The target is a PTS EIIB type-4 domain-containing protein from Bacillota.

Target sequence: MSLNLVRVDDRLIHGQVLLMWTKVRQGDAIILLVDDELANDPFLKEVFINAGNGLGKKVYIFTVEQAIEKVPKAISGKKKYYLISKKIEQLYLLKKKGVDFGKEIIFGTASKAEGTEKVYNNVYLSPNDMKYCEYLNAQGIDIQFKLIPDEKGLTFKEVQSNYKGG

Starting binder: SLRRFFRLARELLEREDVPLEILESAYDILEFMARNGNGGDREEARRLLERFREALRRYERRRRRARRRSQ

This is the structural model for those sequences.
Amino acid sequence: MSLNLVRVDDRLIHGQVLLMWTKVRQGDAIILLVDDELANDPFLKEVFINAGNGLGKKVYIFTVEQAIEKVPKAISGKKKYYLISKKIEQLYLLKKKGVDFGKEIIFGTASKAEGTEKVYNNVYLSPNDMKYCEYLNAQGIDIQFKLIPDEKGLTFKEVQSNYKGG
Amino acid sequence: SLRRFFRLARELLEREDVPLEILESAYDILEFMARNGNGGDREEARRLLERFREALRRYERRRRRARRRSQ
């Protein structure tokens, strides 16, 4: 599989953290999976494209709608990619549309927002986020909640058992 | 290419509507460059980091006041 890292990170390119992952997972380029707000802001997109160039990696930025076609096409080639989504919802939507992105998701960060519950360091999930994770896990995808490669983290089963729902 | 990123980072500081997570992402990238860049690039990254630290402190203060008002 040409996707060596599938990760959720609401900071998208999380500098030092991403560097640590590059030491354990080969990646020639980065696919960012974003919402319409970021996709419709050419300035913010330029920030991430140029950040990737500074890290020596080409950056591609897609909405879910674009990713349905673009992600399978990109990973069928010889390059190794990181797929980094801003939210778990986007990976859920890709899976609903039949995109195969492998059997592992590294859940790095999700910021606190109204209606969210802290489930791990730097990870706050809403009831909808839990439903997306439940679906993905039921499809045989292992969701590991951890920021850096060496930490133990939590499995989704552990997160699910502790989640109150509000 | 780093010069373009630094220019974009300065412009990012000028915008009022930047989500917190985007500011944090730019800060993390600048911190990475301050540690790992060449001499002049490291200096530029350090200068921008100071401006980003101040921007993040202002954001944090505004967020604290908003939380107190929404009690």

All structures and binding effects described here are model predictions, and experiments might show otherwise.

The first mutant changes binder Glu21 to Gln, Ile29 to Val and Met33 to Leu, and is predicted to bind on par with the starting design. Gln21 gives up a salt bridge to the target's Lys86 and rests against its Asp10. Val29 keeps target Ala51 but no longer reaches Ile13, while Leu33 settles on Gly54, which methionine only grazed. The starting binder remains the working design.

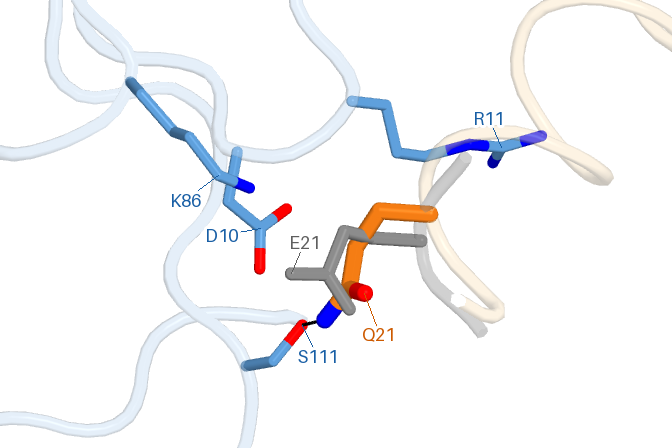
Glu21 to Gln near target Asp10, Arg11 and Lys86, with the old side chain gray, the new one orange and target residues blue. In every panel, a dashed line is a polar contact in that particular model; some don't hold up in repeat predictions, and the text doesn't count them.

Next come Leu8 to Phe, Arg15 to His and Asp28 to Lys, and the computed outcome is a decline. The binder cannot be placed reliably, so only the old contacts offer clues. Leu8 sat among target Phe43, Glu46, Val47 and Asn50, where a ring may be too bulky. Arg15 paired with target Asp41, and Asp28 with target Arg11, which a lysine would tend to repel. Any of these could be responsible.

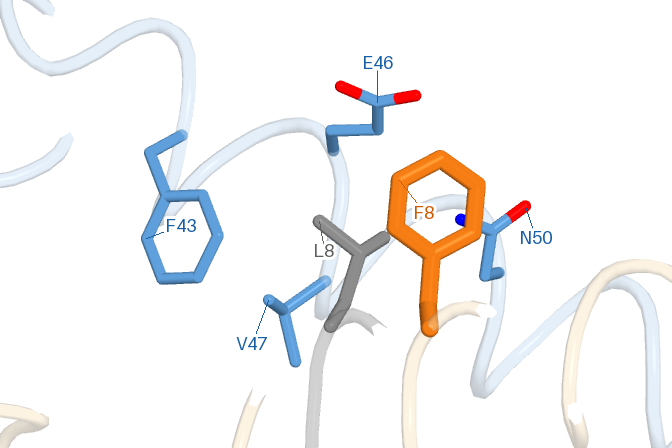
Leu8 to Phe beside target Phe43, Glu46, Val47 and Asn50.

For Ser1 to Thr, Arg15 to Leu and Ile22 to Leu, the predicted verdict is poorer binding, again with an uncertain pose. Ser1 only brushed the target, Arg15 supplied a charge that leucine lacks, and Ile22 leaned on target Phe48. The substitutions cannot be judged separately, and none is kept.

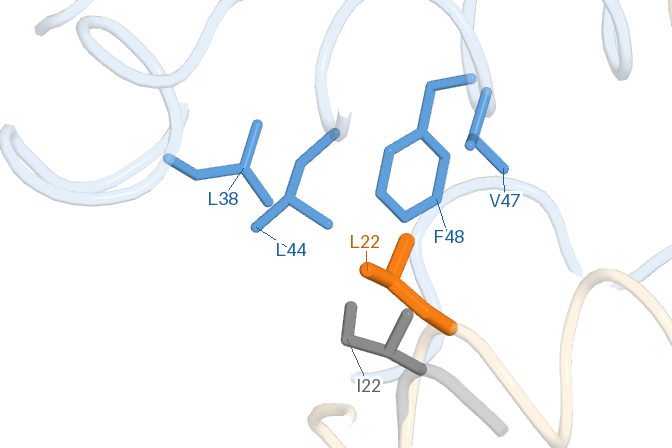
Ile22 to Leu near target Leu38, Leu44, Val47 and Phe48.

When Glu11 to Leu, Arg15 to Asn and Phe32 to Ile are combined, predicted binding stays put. Leu11 lies on target Phe43 as glutamate did. Asn15 loses both Asp41 and Phe43, suggesting that the arginine is dispensable, at least in this company. Ile32 keeps target Gln16 and Leu19 and trades Leu55 for Gly15. The working design is unchanged.

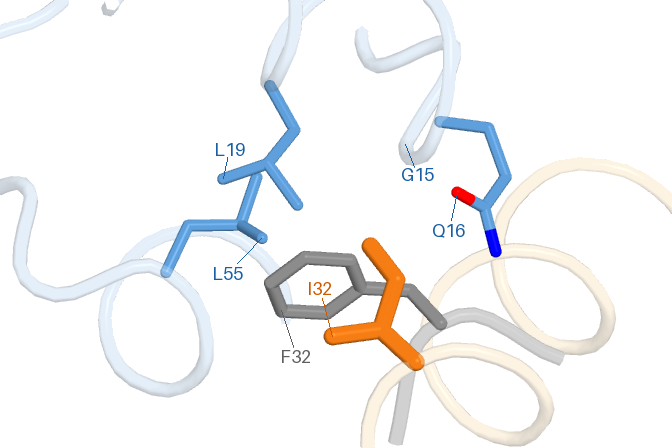
Phe32 to Ile among target Gly15, Gln16, Leu19 and Leu55.

Ile29 to Val, made alone, leaves modelled engagement comparable to the working design's. The shorter side chain in the second helix holds target Ala51 and releases Ile13, and binder Asp28 loses its hydrogen bond to target His14. These losses appear affordable, but the substitution is not adopted.

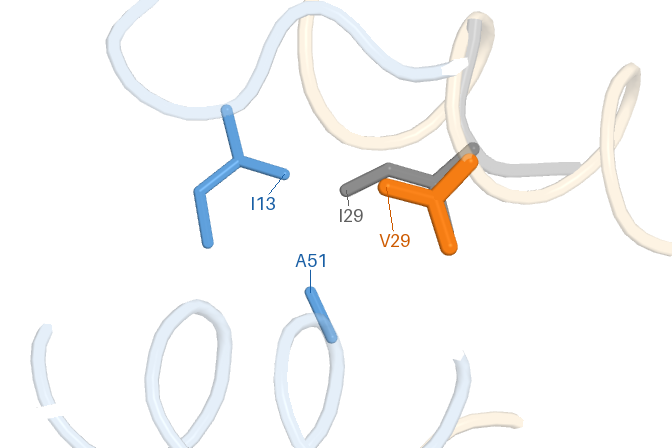
Ile29 to Val beside target Ile13 and Ala51.

With Arg67 to Leu in place, the binder is expected to match the working design. The position lies in the third helix, and neither side chain has a lasting contact with the target. Arginine stays.

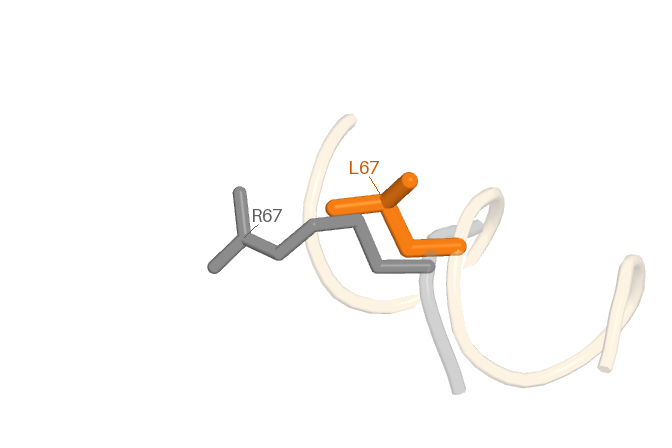
Arg67 to Leu, with the old binder laid onto the new pose and no target residue near enough to draw.

Phe32 to Val makes the binder far superior to the working design in the predictions. The ring lay against target Gln16, Leu19 and Leu55. Valine keeps Gln16 and Leu19 and adds Gly15, while the neighbouring binder residue Ile29 takes over Leu55. Glycine has no side chain, so a compact group may let the helix settle closer to the target backbone. Isoleucine made the same contacts without a gain, so either its extra carbon or its companion substitutions may have held it back. This mutant becomes the working design.

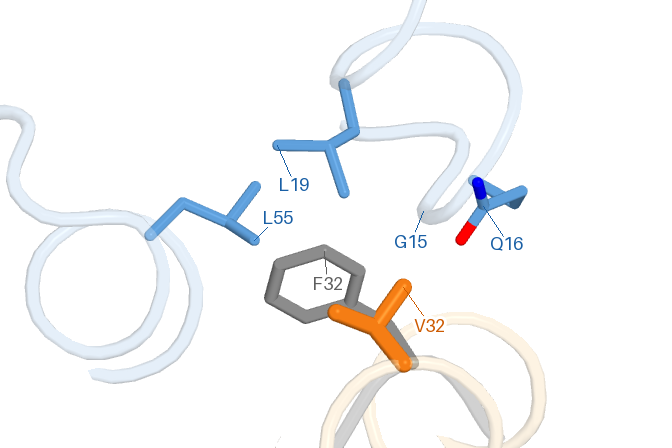
Phe32 to Val among target Gly15, Gln16, Leu19 and Leu55.

The adjacent residue is then changed, Met33 to Phe, and the modelled result is an improvement. Methionine hardly met target Gly54, whereas the ring covers both Gly54 and Leu55, displacing Ile29 as a partner of the latter. A broad, flat side chain plausibly suits the exposed helix surface at a glycine. Phe33 is carried forward.

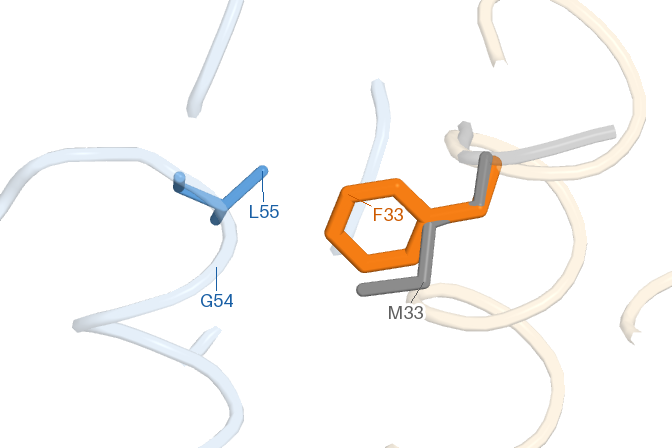
Met33 to Phe against target Gly54 and Leu55.

The computed verdict on Phe5 to Leu, Leu12 to Ser and Glu24 to Lys is much weaker binding. Leu5 keeps target Asn50 but loses Ala51, and Ser12 offers Phe43 little nonpolar surface. Lys24 replaces a salt bridge to target Arg11 with two positive charges side by side. Binder Phe33 also slips off Leu55. Each substitution is a reasonable suspect, and all are discarded.

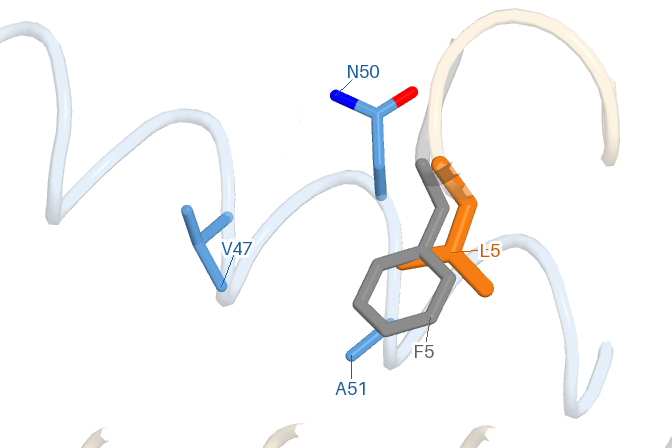
Phe5 to Leu near target Val47, Asn50 and Ala51.

With Leu12 to Ile, predicted binding goes down. Isoleucine still touches target Phe43 and even adds Val47, but the binder's second helix pays a price. Glu21 no longer nestles against target Lys86, and Ser25 loses its packing on Arg11 and its hydrogen bond to the Ile13 backbone. Branching close to the main chain may shift how the helices sit. Leucine is retained.

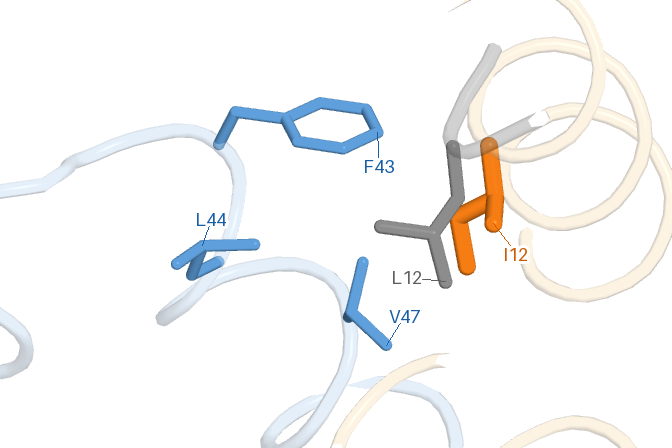
Leu12 to Ile near target Phe43, Leu44 and Val47.

Changing binder Glu11 to Arg yields modelled binding much like the working design's. Both side chains lie on target Phe43, probably through their hydrocarbon stems, which would explain why reversing the charge matters so little. Glutamate stays.

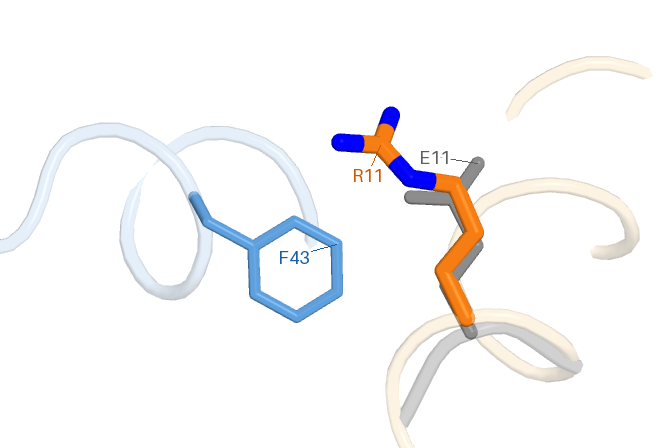
Glu11 to Arg beside target Phe43.

Carrying Ser70 to Asn, the binder appears in the model to equal the working design. This residue near the end of the third helix is clear of the target in both forms, and the substitution is set aside.

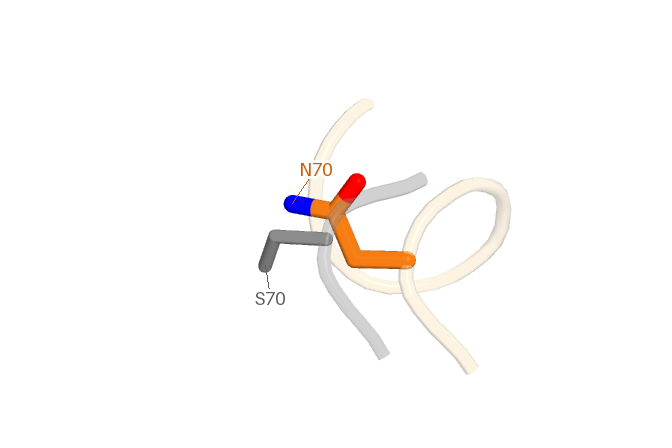
Ser70 to Asn, with no target residue close enough to draw.

Phe33 to Thr is predicted to leave the binder far inferior to the working design. Threonine holds neither Gly54 nor Leu55 of the target. Binder Ile29 returns to Leu55, but the backbone of Ser1 loses a hydrogen bond to target Asn50. A short polar side chain seems unable to span the gap that the ring fills, so Phe33 remains.

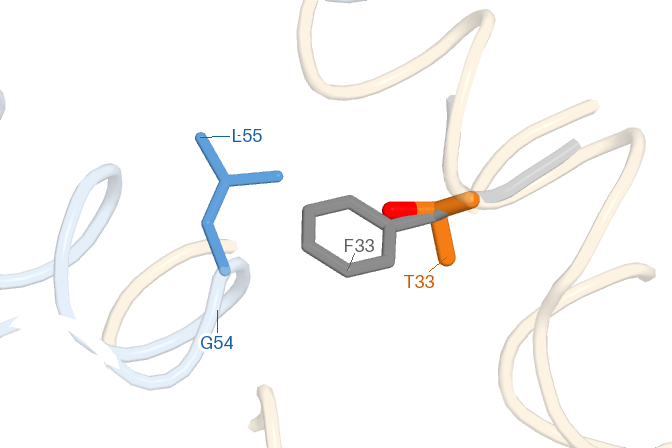
Phe33 to Thr near target Gly54 and Leu55.

The next substitution is Val32 to His, and the expected outcome is a drop in binding. Histidine forms a hydrogen bond with target Gln16 and touches Leu19 and Leu55, yet misses Gly15, as phenylalanine did. A close, compact fit seems to be worth more here than a polar bond, and valine is kept.

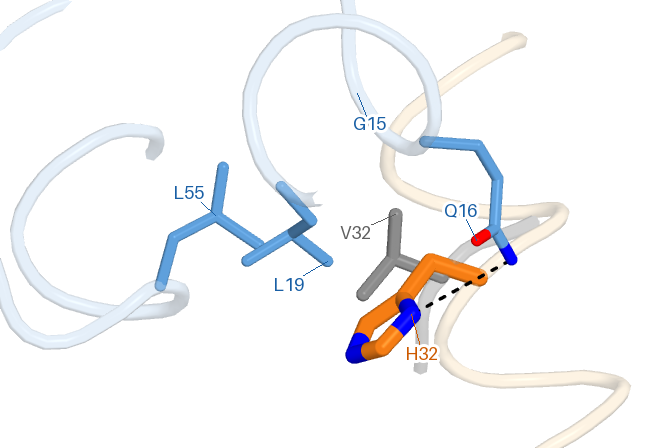
Val32 to His among target Gly15, Gln16, Leu19 and Leu55.

For Arg4 to Lys, Ile22 to Val and Ile29 to Val together, the predicted verdict is stronger binding. Lys4 preserves the salt bridge to target Glu46 and the contact with Asn50. Val22 touches Leu44 as well as Phe48, Val29 keeps Ala51 without Ile13, and binder Val32 now reaches Leu55. The shorter side chains may allow a snugger fit, but no single substitution can be credited, and Val29 alone was neutral in the starting binder. All three enter the working design.

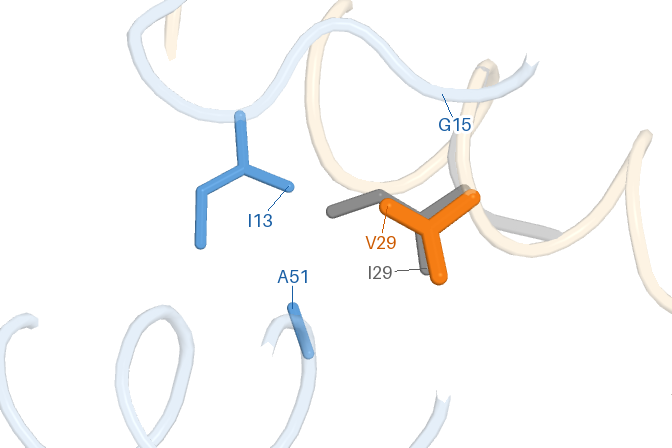
Ile29 to Val near target Ile13, Gly15 and Ala51.

On combining Glu11 to Arg, Glu21 to Gln and Arg67 to Leu, computed binding holds steady. The binder's new Arg11 stays on target Phe43, and Leu67 remains off the interface. Gln21 again exchanges the Lys86 salt bridge for contact with target Asp10, which suggests that this charge pair contributes little. None is carried forward.

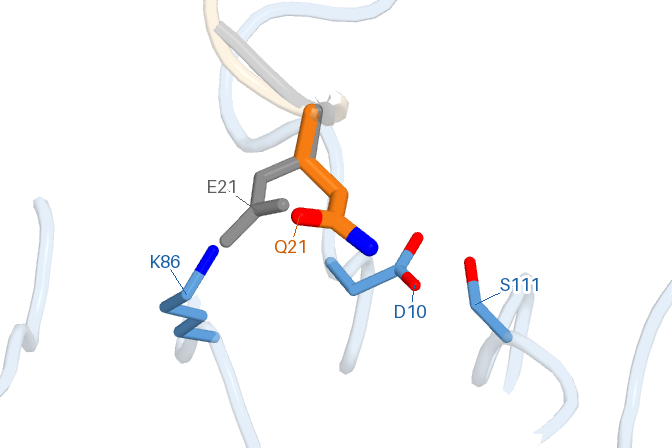
Glu21 to Gln near target Asp10, Lys86 and Ser111.

Glu11 to Arg by itself gives predicted engagement comparable to that of the present working design. Contact with target Phe43 persists, while binder Leu12 picks up Val47 and binder Pro19 picks up Leu44. The extra contacts bring no evident benefit, and glutamate is again retained.

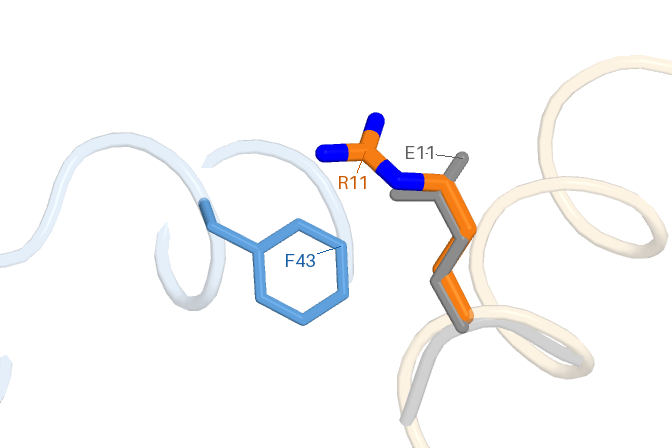
Glu11 to Arg next to target Phe43.

With Arg63 to Tyr, the binder is modelled to perform about as well as the working design. Arginine made no lasting contact from the third helix, and tyrosine merely skims target Lys112. The substitution is not kept.

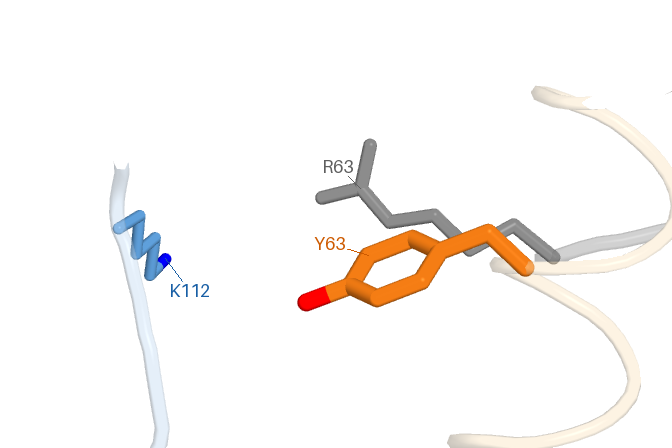
Arg63 to Tyr near target Lys112.

The best design overall carries Arg4 to Lys, Ile22 to Val, Ile29 to Val, Phe32 to Val and Met33 to Phe. It is predicted to bind far better than the starting binder, with a confidently modelled interface.

Final binder: SLRKFFRLARELLEREDVPLEVLESAYDVLEVFARNGNGGDREEARRLLERFREALRRYERRRRRARRRSQ

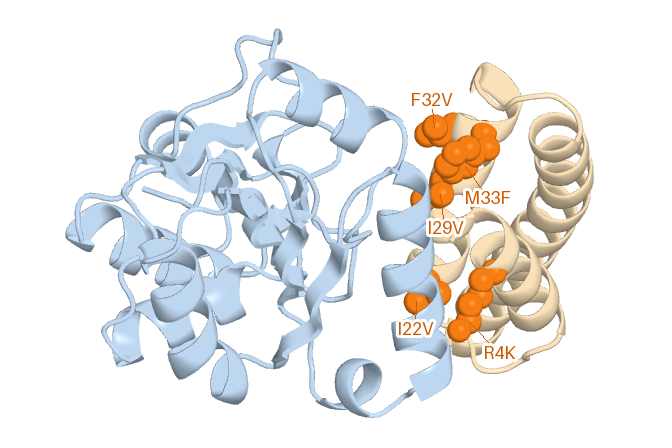
The final complex, with the target pale blue, the binder pale orange and side chains that differ from the start shown as orange spheres.

The predictions favor a binder whose first two helices present closely fitted nonpolar side chains. The clearest preferences are for a small valine at binder position 32, against target Gly15, Gln16, Leu19 and Leu55, and a broad phenylalanine at 33, over Gly54 and Leu55. Valines at 22 and 29 suit target Leu44, Phe48 and Ala51, though they show a benefit only as a group with Lys4. In the first helix, Phe5, Leu8 and Leu12 cover the target stretch from Phe43 to Ala51.

Around this core, the favored design keeps a positive residue at 4 for target Glu46, acids at 24 and 28 for target Arg11, and Ser25 bonded to the backbone of target Arg11 and Ile13. Binder positions 11 and 21 and the tested sites in the third helix tolerate change. The predictions argue against a ring at 32, a short polar residue at 33 and isoleucine at 12. Lysine facing target Arg11 also looks unfavorable, although it was tried only alongside other substitutions.